Nanobody variants against Arabidopsis MLP328

A glutamate projects from a strand of MLP-like protein 328 (MLP328) of Arabidopsis thaliana, and the starting nanobody gathered a serine and two tryptophans of its CDR2 loop around it. CDR3 lay along the same strand and reached across to a neighboring helix. All structures and changes in binding described here were computed, not measured.

Target sequence: MATSGTYVTEVPLKGSAEKHYKRWRSENHLFPDAIGHHIQGVTIHDGEWDSHGAIKIWNYTCDGKPEVFKERREIDDENMAVTFRGLEGHVMEQLKVYDVIFQFIQKSPDDIICKITMIWEKQNDDMPEPSNYMKFVKSLAADMDDHVLKA

Starting nanobody: AVQLQASGGGFVQPGGSLRLSCAASGFTFDEYAMGWFRQAPGKEREFVSAISWWGDTTVYADSVKGRFTISRDNSKNTVYLQMNSLRAEDTATYYCAADEFLRIGAYDNYEYWGQGTQVTVSS

Folding the sequences together gives this model.
């Protein structure tokens, strides 16, 4: 069994890659209203909503279980990509490395792809692989689609 | 029921080429990543290649990079493995597999597996 790995998936979305990117990059305060059954709260621990290097705390429900996650983000505007680097939370009890990259790619005037890359390493061999968290973040991107202004 | 039907195997001389096909049914093919794996007698199954469902991401094992090409045709629910410059060490049963997402480094957890097709590279 692998102790580390990388997962990749793609989520088809509609509209503008820039507006979807802005939501994930800068507008996380809008997540509870948009997808509140997944994300119940997001708060700033350090920095600002739109800052490279900001630290944010997420309260979310994954597989019916409320969890907390603290991340430092890295912003890559040239590639419309934001990386959440795991610092603390329920997921970090299972993983010592948990980095999730969301990249938004315009495929045609109205069609985009959110490419999600998850880089992970288990705390130890007894921990499960984080496939449930990958399914969770995939569903966040898919469900956010209807709540991002198009064009 | 889910089915992954691998075909295109056979006997080939070193330096030759084969093209494997894997026809899929029973799930929404254009929402799944596809992978190729192989297992030689007495050895553990090993990763060969994988492709994301949009086809933007492809991954190859170091041992096959530059010789093998993975591709997919979502209109035919089929994934392909073009194998060029074949070597004796490529001899194995080749399996296709499917999962909701492409996996690198954690190959054993693919959700669906095919029966496999035999590739034998011999003089």
């Amino acid at each position: 069994m692998a102790t580390s790995g990388t997962y990749v998936t793609e989520v088809p979305l509609k509209g503008s890659a820039e507006k979807h990117y802005k939501r994930w990059r800068s507008e996380n305060h809008l997540f509870p209203d948009a997808i509140g059954h997944h994300i119940q709260g997001v708060t700033i621990h350090d920095g600002e909503w739109d800052s490279h290097g900001a630290i944010k705390i997420w309260n979310y429900t994954c597989d019916g279980k409320p969890e907390v996650f603290k991340e430092r983000r890295e912003i890559d505007d040239e590639n419309m990509a934001v990386t959440f680097r795991g610092l603390e939370g329920h997921v970090m009890e299972q993983l010592k490395v948990y980095d999730v990259i969301f990249q938004f790619i315009q495929k045609s005037p109205d069609d985009i792809i959110c490419k999600i890359t998850m880089i992970w390493e288990k705390q130890n061999d007894d921990m499960p692989e984080p496939s449930n968290y990958m399914k969770f973040v995939k569903s966040l991107a898919a469900d956010m689609d209807d709540h991002v202004l198009k064009a | 029921a889910v089915q992954l039907q691998a075909s295109g195997g056979g006997f080939v001389q070193p330096g030759g080429s084969l093209r494997l096909s894997c026809a899929a049914s029973g799930f929404t093919f254009d929402e799944y990543a596809m992978g190729w794996f192989r297992q030689a007698p007495g050895k553990e199954r090993e990763f060969v290649s994988a492709i994301s469902w949009w086809g933007d991401t492809t991954v190859y094992a170091d041992s096959v990079k530059g010789r093998f090409t993975i591709s997919r045709d979502n209109s035919k629910n089929t994934v392909y493995l073009q194998m060029n410059s074949l070597r004796a060490e490529d001899t194995a049963t080749y399996y296709c597999a499917a999962d909701e997402f492409l996996r690198i480094g954690a190959y054993d957890n693919y959700e669906y597996w095919g029966q496999g097709t035999q590739v034998t590279v011999s003089s």

Residues are numbered sequentially along each chain, not by an antibody scheme.

Step 1. The Asn109→Met variant was predicted to bind about as well as the starting design. In CDR3, Asn109 had hydrogen-bonded to Glu129 in a target loop, whereas methionine could only rest against it. The binder's Arg103 gained a hydrogen bond to target Ser131, so losses and gains may have balanced. The starting design was retained.

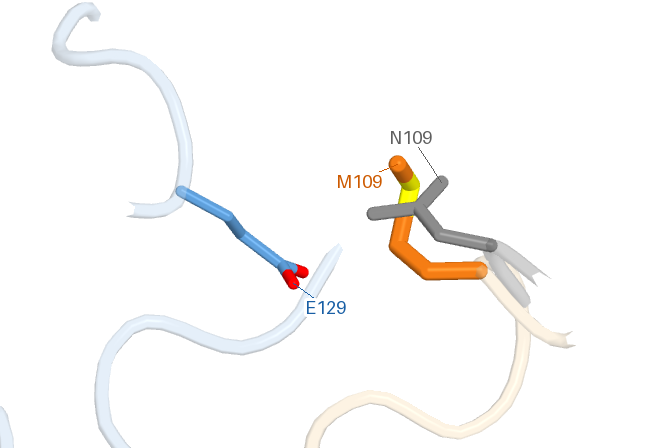
Asn109→Met beside target Glu129, with the old side chain in gray, the new one in orange and the target in blue. In every panel, a dashed line is a polar contact in that particular model; the discussion ignores those that don't recur across predictions.

Step 2. In CDR3, Gly105→Met weakened predicted binding. The glycine had only grazed Ala2, Ser4 and Gly5 at the target's N-terminal end, and the methionine variant could not be placed reliably. A long side chain may not have fitted, or the loop may have needed the backbone freedom of glycine, which stayed.

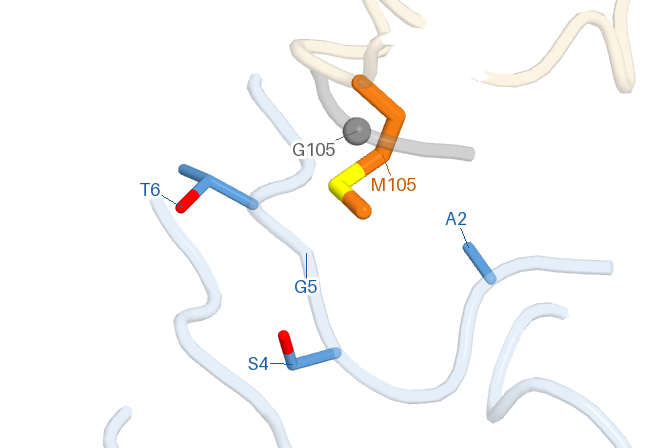
Gly105→Met with target Ala2, Ser4, Gly5 and Thr6.

Step 3. Bearing Asn109→Gln, the binder was predicted to hold the target more strongly. Glutamine traded the hydrogen bond to target Glu129 for a packing contact, and the binder's Arg103 gained a hydrogen bond to target Ser131. Methionine had produced both changes without benefit, so these contacts did not explain the gain, although a polar amide may have suited the charged surroundings better. This became the best design so far.

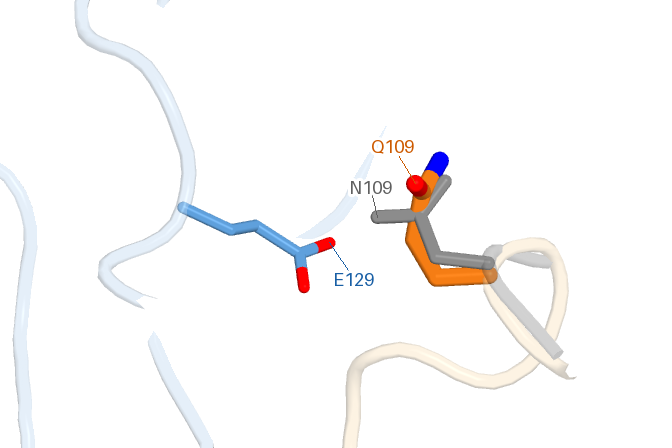
Asn109→Gln beside target Glu129.

Step 4. Against the best design so far, the Ser52→Tyr/Ala106→Lys/Asp108→Arg variant was predicted to bind far more weakly. Ser52 in CDR2 had hydrogen-bonded to target Glu10, while in CDR3 Ala106 had lain against target Trp120 and Asp108 near the like charge of target Glu129. Reversing that charge might have looked helpful, but no dependable complex emerged. Crowding at the two small residues was a plausible cause, though no single replacement could be blamed. All three were dropped.

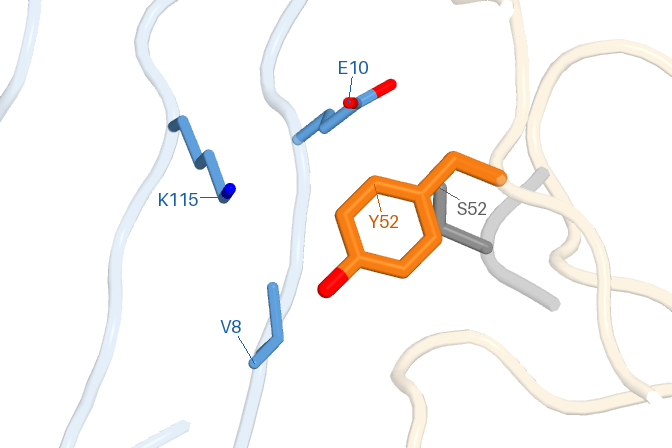
Ser52→Tyr with target Val8, Glu10 and Lys115.

Step 5. Within CDR3, Phe101→Leu/Leu102→Phe/Ile104→Asn greatly weakened modelled binding. Phe101 had leaned on Ser131, Met134 and Lys135 of the target helix. Leu102 and Ile104 had paired with target Val8 and Thr6, respectively, through backbone hydrogen bonds reinforced by packing. The variant's position was uncertain, perhaps because reshaping these hydrophobic side chains together, and making one polar, undermined the pairing. It was set aside.

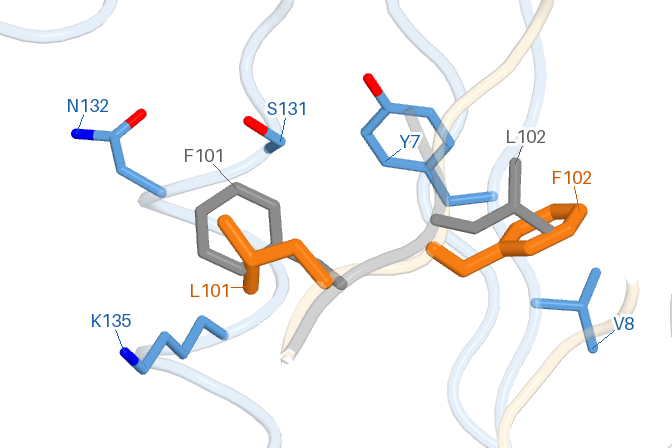
Phe101→Leu/Leu102→Phe, with the old binder laid onto the new pose, near target Tyr7, Val8, Ser131, Asn132 and Lys135.

Step 6. With Ile104→His/Gly105→Gln, the binder was expected to bind much less strongly. This stretch of CDR3 had bonded to the backbone of target Thr6 and skirted the target's N-terminal residues, but now had no well-defined placement. The result echoed the loss of glycine in step 2, although the histidine could also have contributed. Neither replacement was kept.

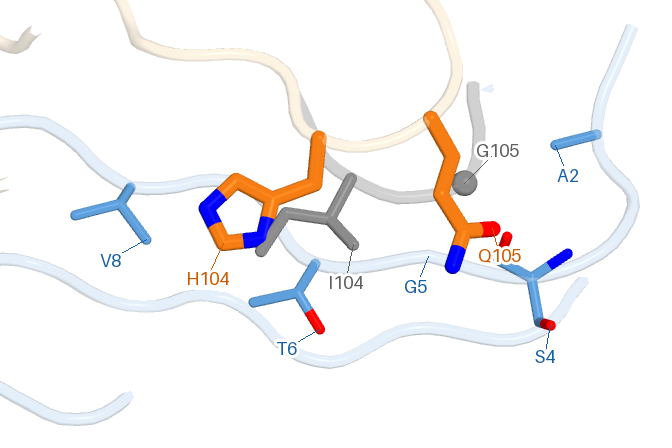
Ile104→His/Gly105→Gln with target Ala2, Ser4, Gly5, Thr6 and Val8.

Step 7. The Trp54→Ser/Phe101→Trp/Ile104→Leu variant bound more tightly in the prediction than the best design so far. Trp101 kept the phenylalanine's helix contacts and also reached target Tyr7, Thr9 and Lys138, its larger ring system spanning strand and helix. In CDR2, Ser54 gave up packing against target Glu10, Lys107 and Ile113 but still hydrogen-bonded to Glu10, and the binder's Trp53 picked up the Ile113 contact. Leu104 held target Thr6 as isoleucine had. The broader aromatic contact was a likely contributor, but was not tested alone. All three replacements were carried forward.

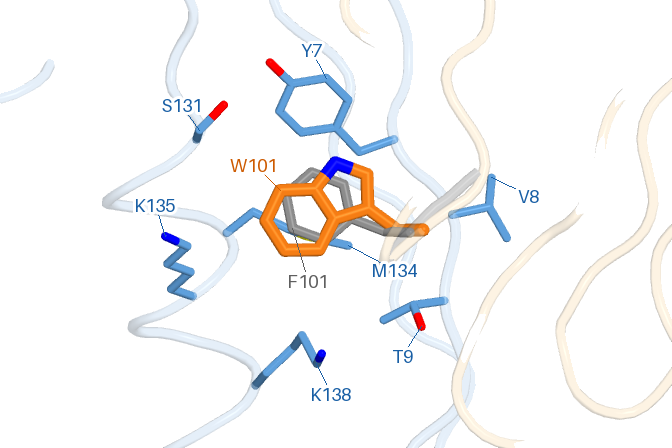
Phe101→Trp among target Tyr7, Val8, Thr9, Ser131, Met134, Lys135 and Lys138.

Step 8. The CDR3 replacement Trp101→Asn lowered predicted affinity. Where tryptophan had bridged strand and helix, the small polar asparagine touched only target Tyr7. New CDR2 contacts, including a hydrogen bond from Trp53 to target Thr9, apparently could not make up for the lost packing. Tryptophan was retained.

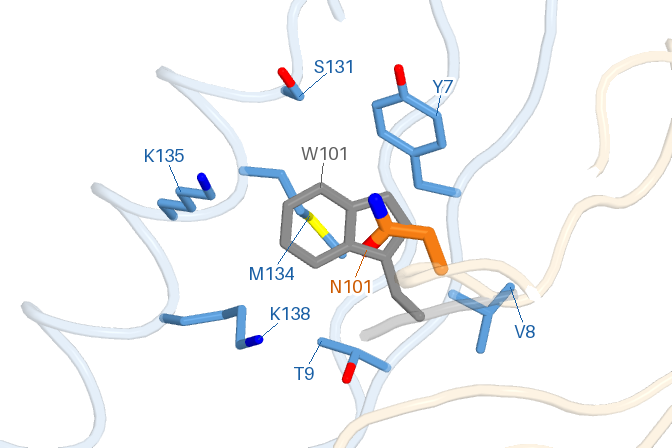
Trp101→Asn among target Tyr7, Val8, Thr9, Ser131, Met134, Lys135 and Lys138.

Step 9. Compared with the best design so far, the Leu102→Thr variant was computed to bind more weakly. Threonine preserved both the backbone hydrogen bond and the packing between CDR3 and target Val8, so the local contacts offered no explanation. Its smaller, more polar side chain may have been a poorer partner for valine, and the binder's Trp53 also lost touch with target Ile113. The replacement was not kept.

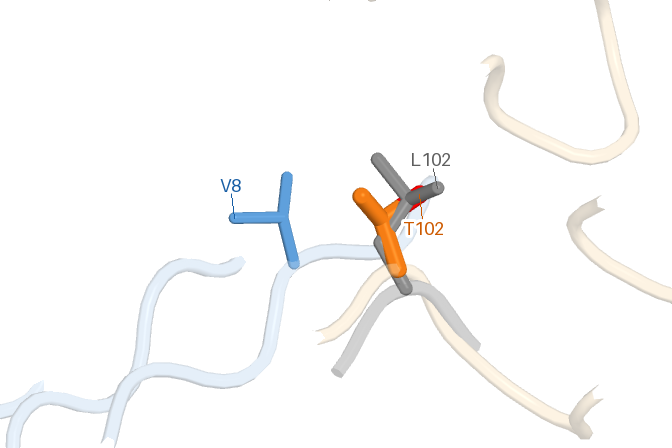
Leu102→Thr beside target Val8.

Step 10. Trp101→Glu in CDR3 sharply weakened predicted binding. Tryptophan's contacts across strand and helix gave way to a complex too uncertain to interpret. Target Lys135 and Lys138 might have seemed to invite an acid, but lysine also offers a long hydrocarbon stem. Together with step 8, the result suggested that this patch favored a broad nonpolar surface over an opposite charge. Tryptophan again stayed.

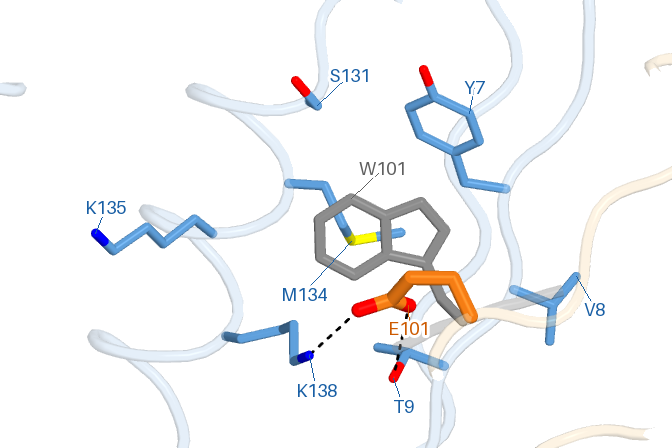
Trp101→Glu among target Tyr7, Val8, Thr9, Ser131, Met134, Lys135 and Lys138.

Step 11. Carrying Leu102→Ile, the binder was predicted to bind far more strongly. Isoleucine made the same kinds of contact with target Val8 as leucine had. Elsewhere, the binder's Gln109 settled against target Glu129, and its Asp56 no longer sat near the like charge of target Glu10, but these shifts did not clearly account for so large a gain. Branching at the beta carbon favors an extended backbone and may have steadied the strand pairing. Since threonine shares that branching, hydrophobic bulk presumably mattered too. This became the best design so far.

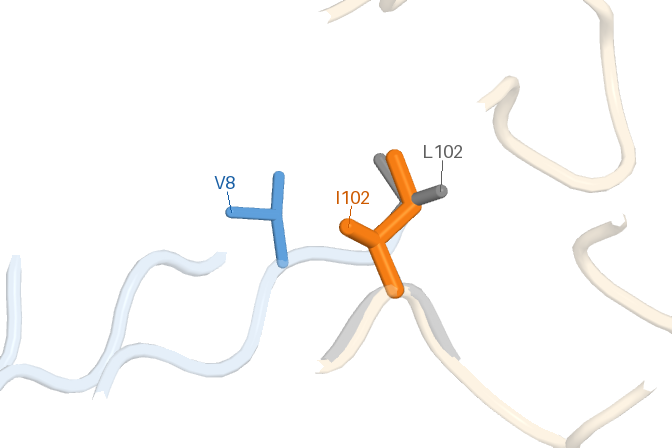
Leu102→Ile beside target Val8.

Step 12. The Ala106→Leu variant fell below the best design so far in predicted affinity. By this stage the CDR3 alanine only brushed target Ser4, Trp120 and Glu129, whereas leucine pressed against target Thr3, Trp120 and Glu129. The added contact did not help, possibly because leucine crowded the loop or shielded the glutamate from water without offering a hydrogen bond. It was dropped.

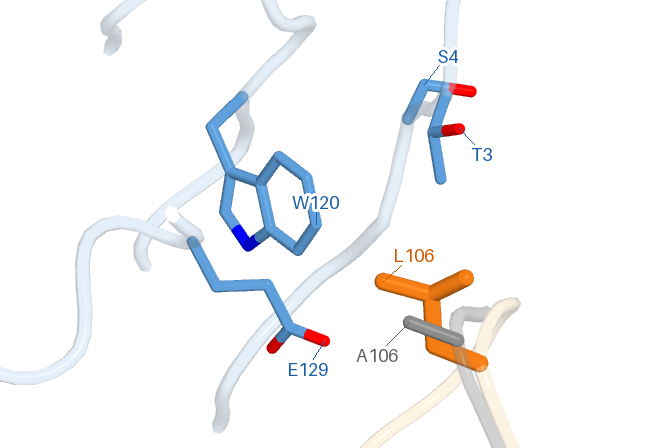
Ala106→Leu with target Thr3, Ser4, Trp120 and Glu129.

Step 13. At the same position, Ala106→Ser strengthened modelled binding. In place of alanine's glancing contacts, serine lay against target Trp120 and hydrogen-bonded to target Glu129, while the binder's Gln109 lost its packing there. A small hydroxyl side chain seemed to give the carboxylate a partner without leucine's bulk. Serine was carried forward.

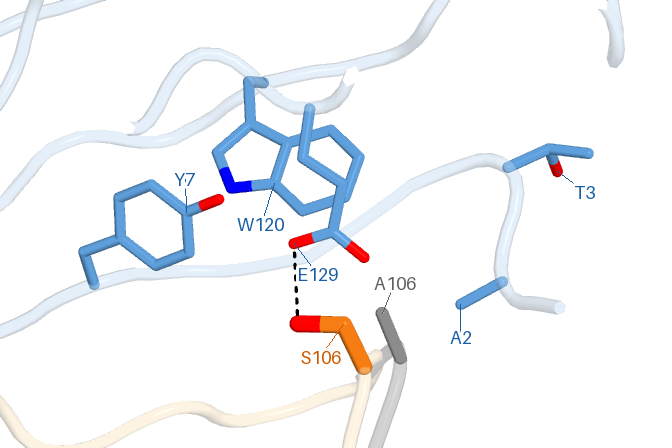
Ala106→Ser with target Ala2, Thr3, Tyr7, Trp120 and Glu129.

Step 14. Bearing Arg103→Lys, the binder was predicted to bind slightly less strongly. Lysine kept this CDR3 position in contact with target Tyr7 but lost the salt bridge to target Glu129, and the binder's Trp53 lost a hydrogen bond to target Glu10. With the charge unchanged, arginine's longer reach and flat guanidinium group probably made the small difference. Arginine was retained.

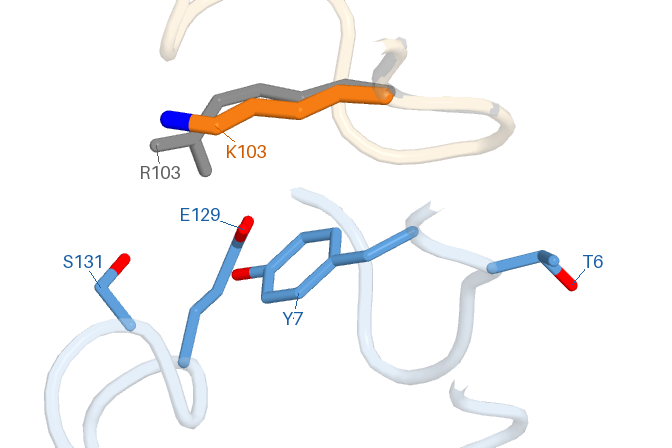
Arg103→Lys with target Thr6, Tyr7, Glu129 and Ser131.

The best design overall came from step 13 and carried Trp54→Ser/Phe101→Trp/Leu102→Ile/Ile104→Leu/Ala106→Ser/Asn109→Gln. It was predicted to bind far better than the start, with a confidently modelled interface.

Final nanobody: AVQLQASGGGFVQPGGSLRLSCAASGFTFDEYAMGWFRQAPGKEREFVSAISWSGDTTVYADSVKGRFTISRDNSKNTVYLQMNSLRAEDTATYYCAADEWIRLGSYDQYEYWGQGTQVTVSS

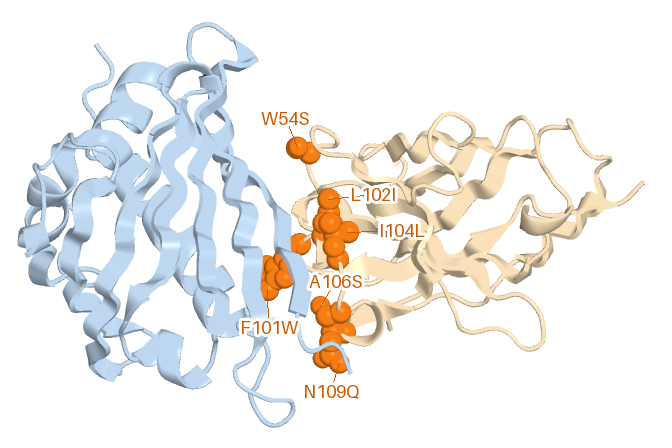
The final complex, with the target in pale blue, the binder in pale orange and the side chains that differ from the start as orange spheres.

The predictions favored a CDR3 that paired its backbone with target Val8 and Thr6 through binder positions 102 and 104. Isoleucine was the best residue tried at 102, while isoleucine and leucine both supported the pairing at 104. Alongside, they favored a large aromatic at binder position 101 to span strand and helix, arginine at 103 to reach target Tyr7 and Glu129, and a small hydrogen-bond donor at 106. Glutamine was preferred at 109, for unclear reasons. In CDR2, Ser52, Trp53, Ser54 and Thr57 surrounded target Glu10 with hydrogen bonds and Asp56 formed a salt bridge with target Lys107, although none of these positions was varied alone.

The choices to avoid in the binder, by the same predictions, were small polar or acidic residues at 101, threonine at 102, a long side chain in place of Gly105, and bulk at 106.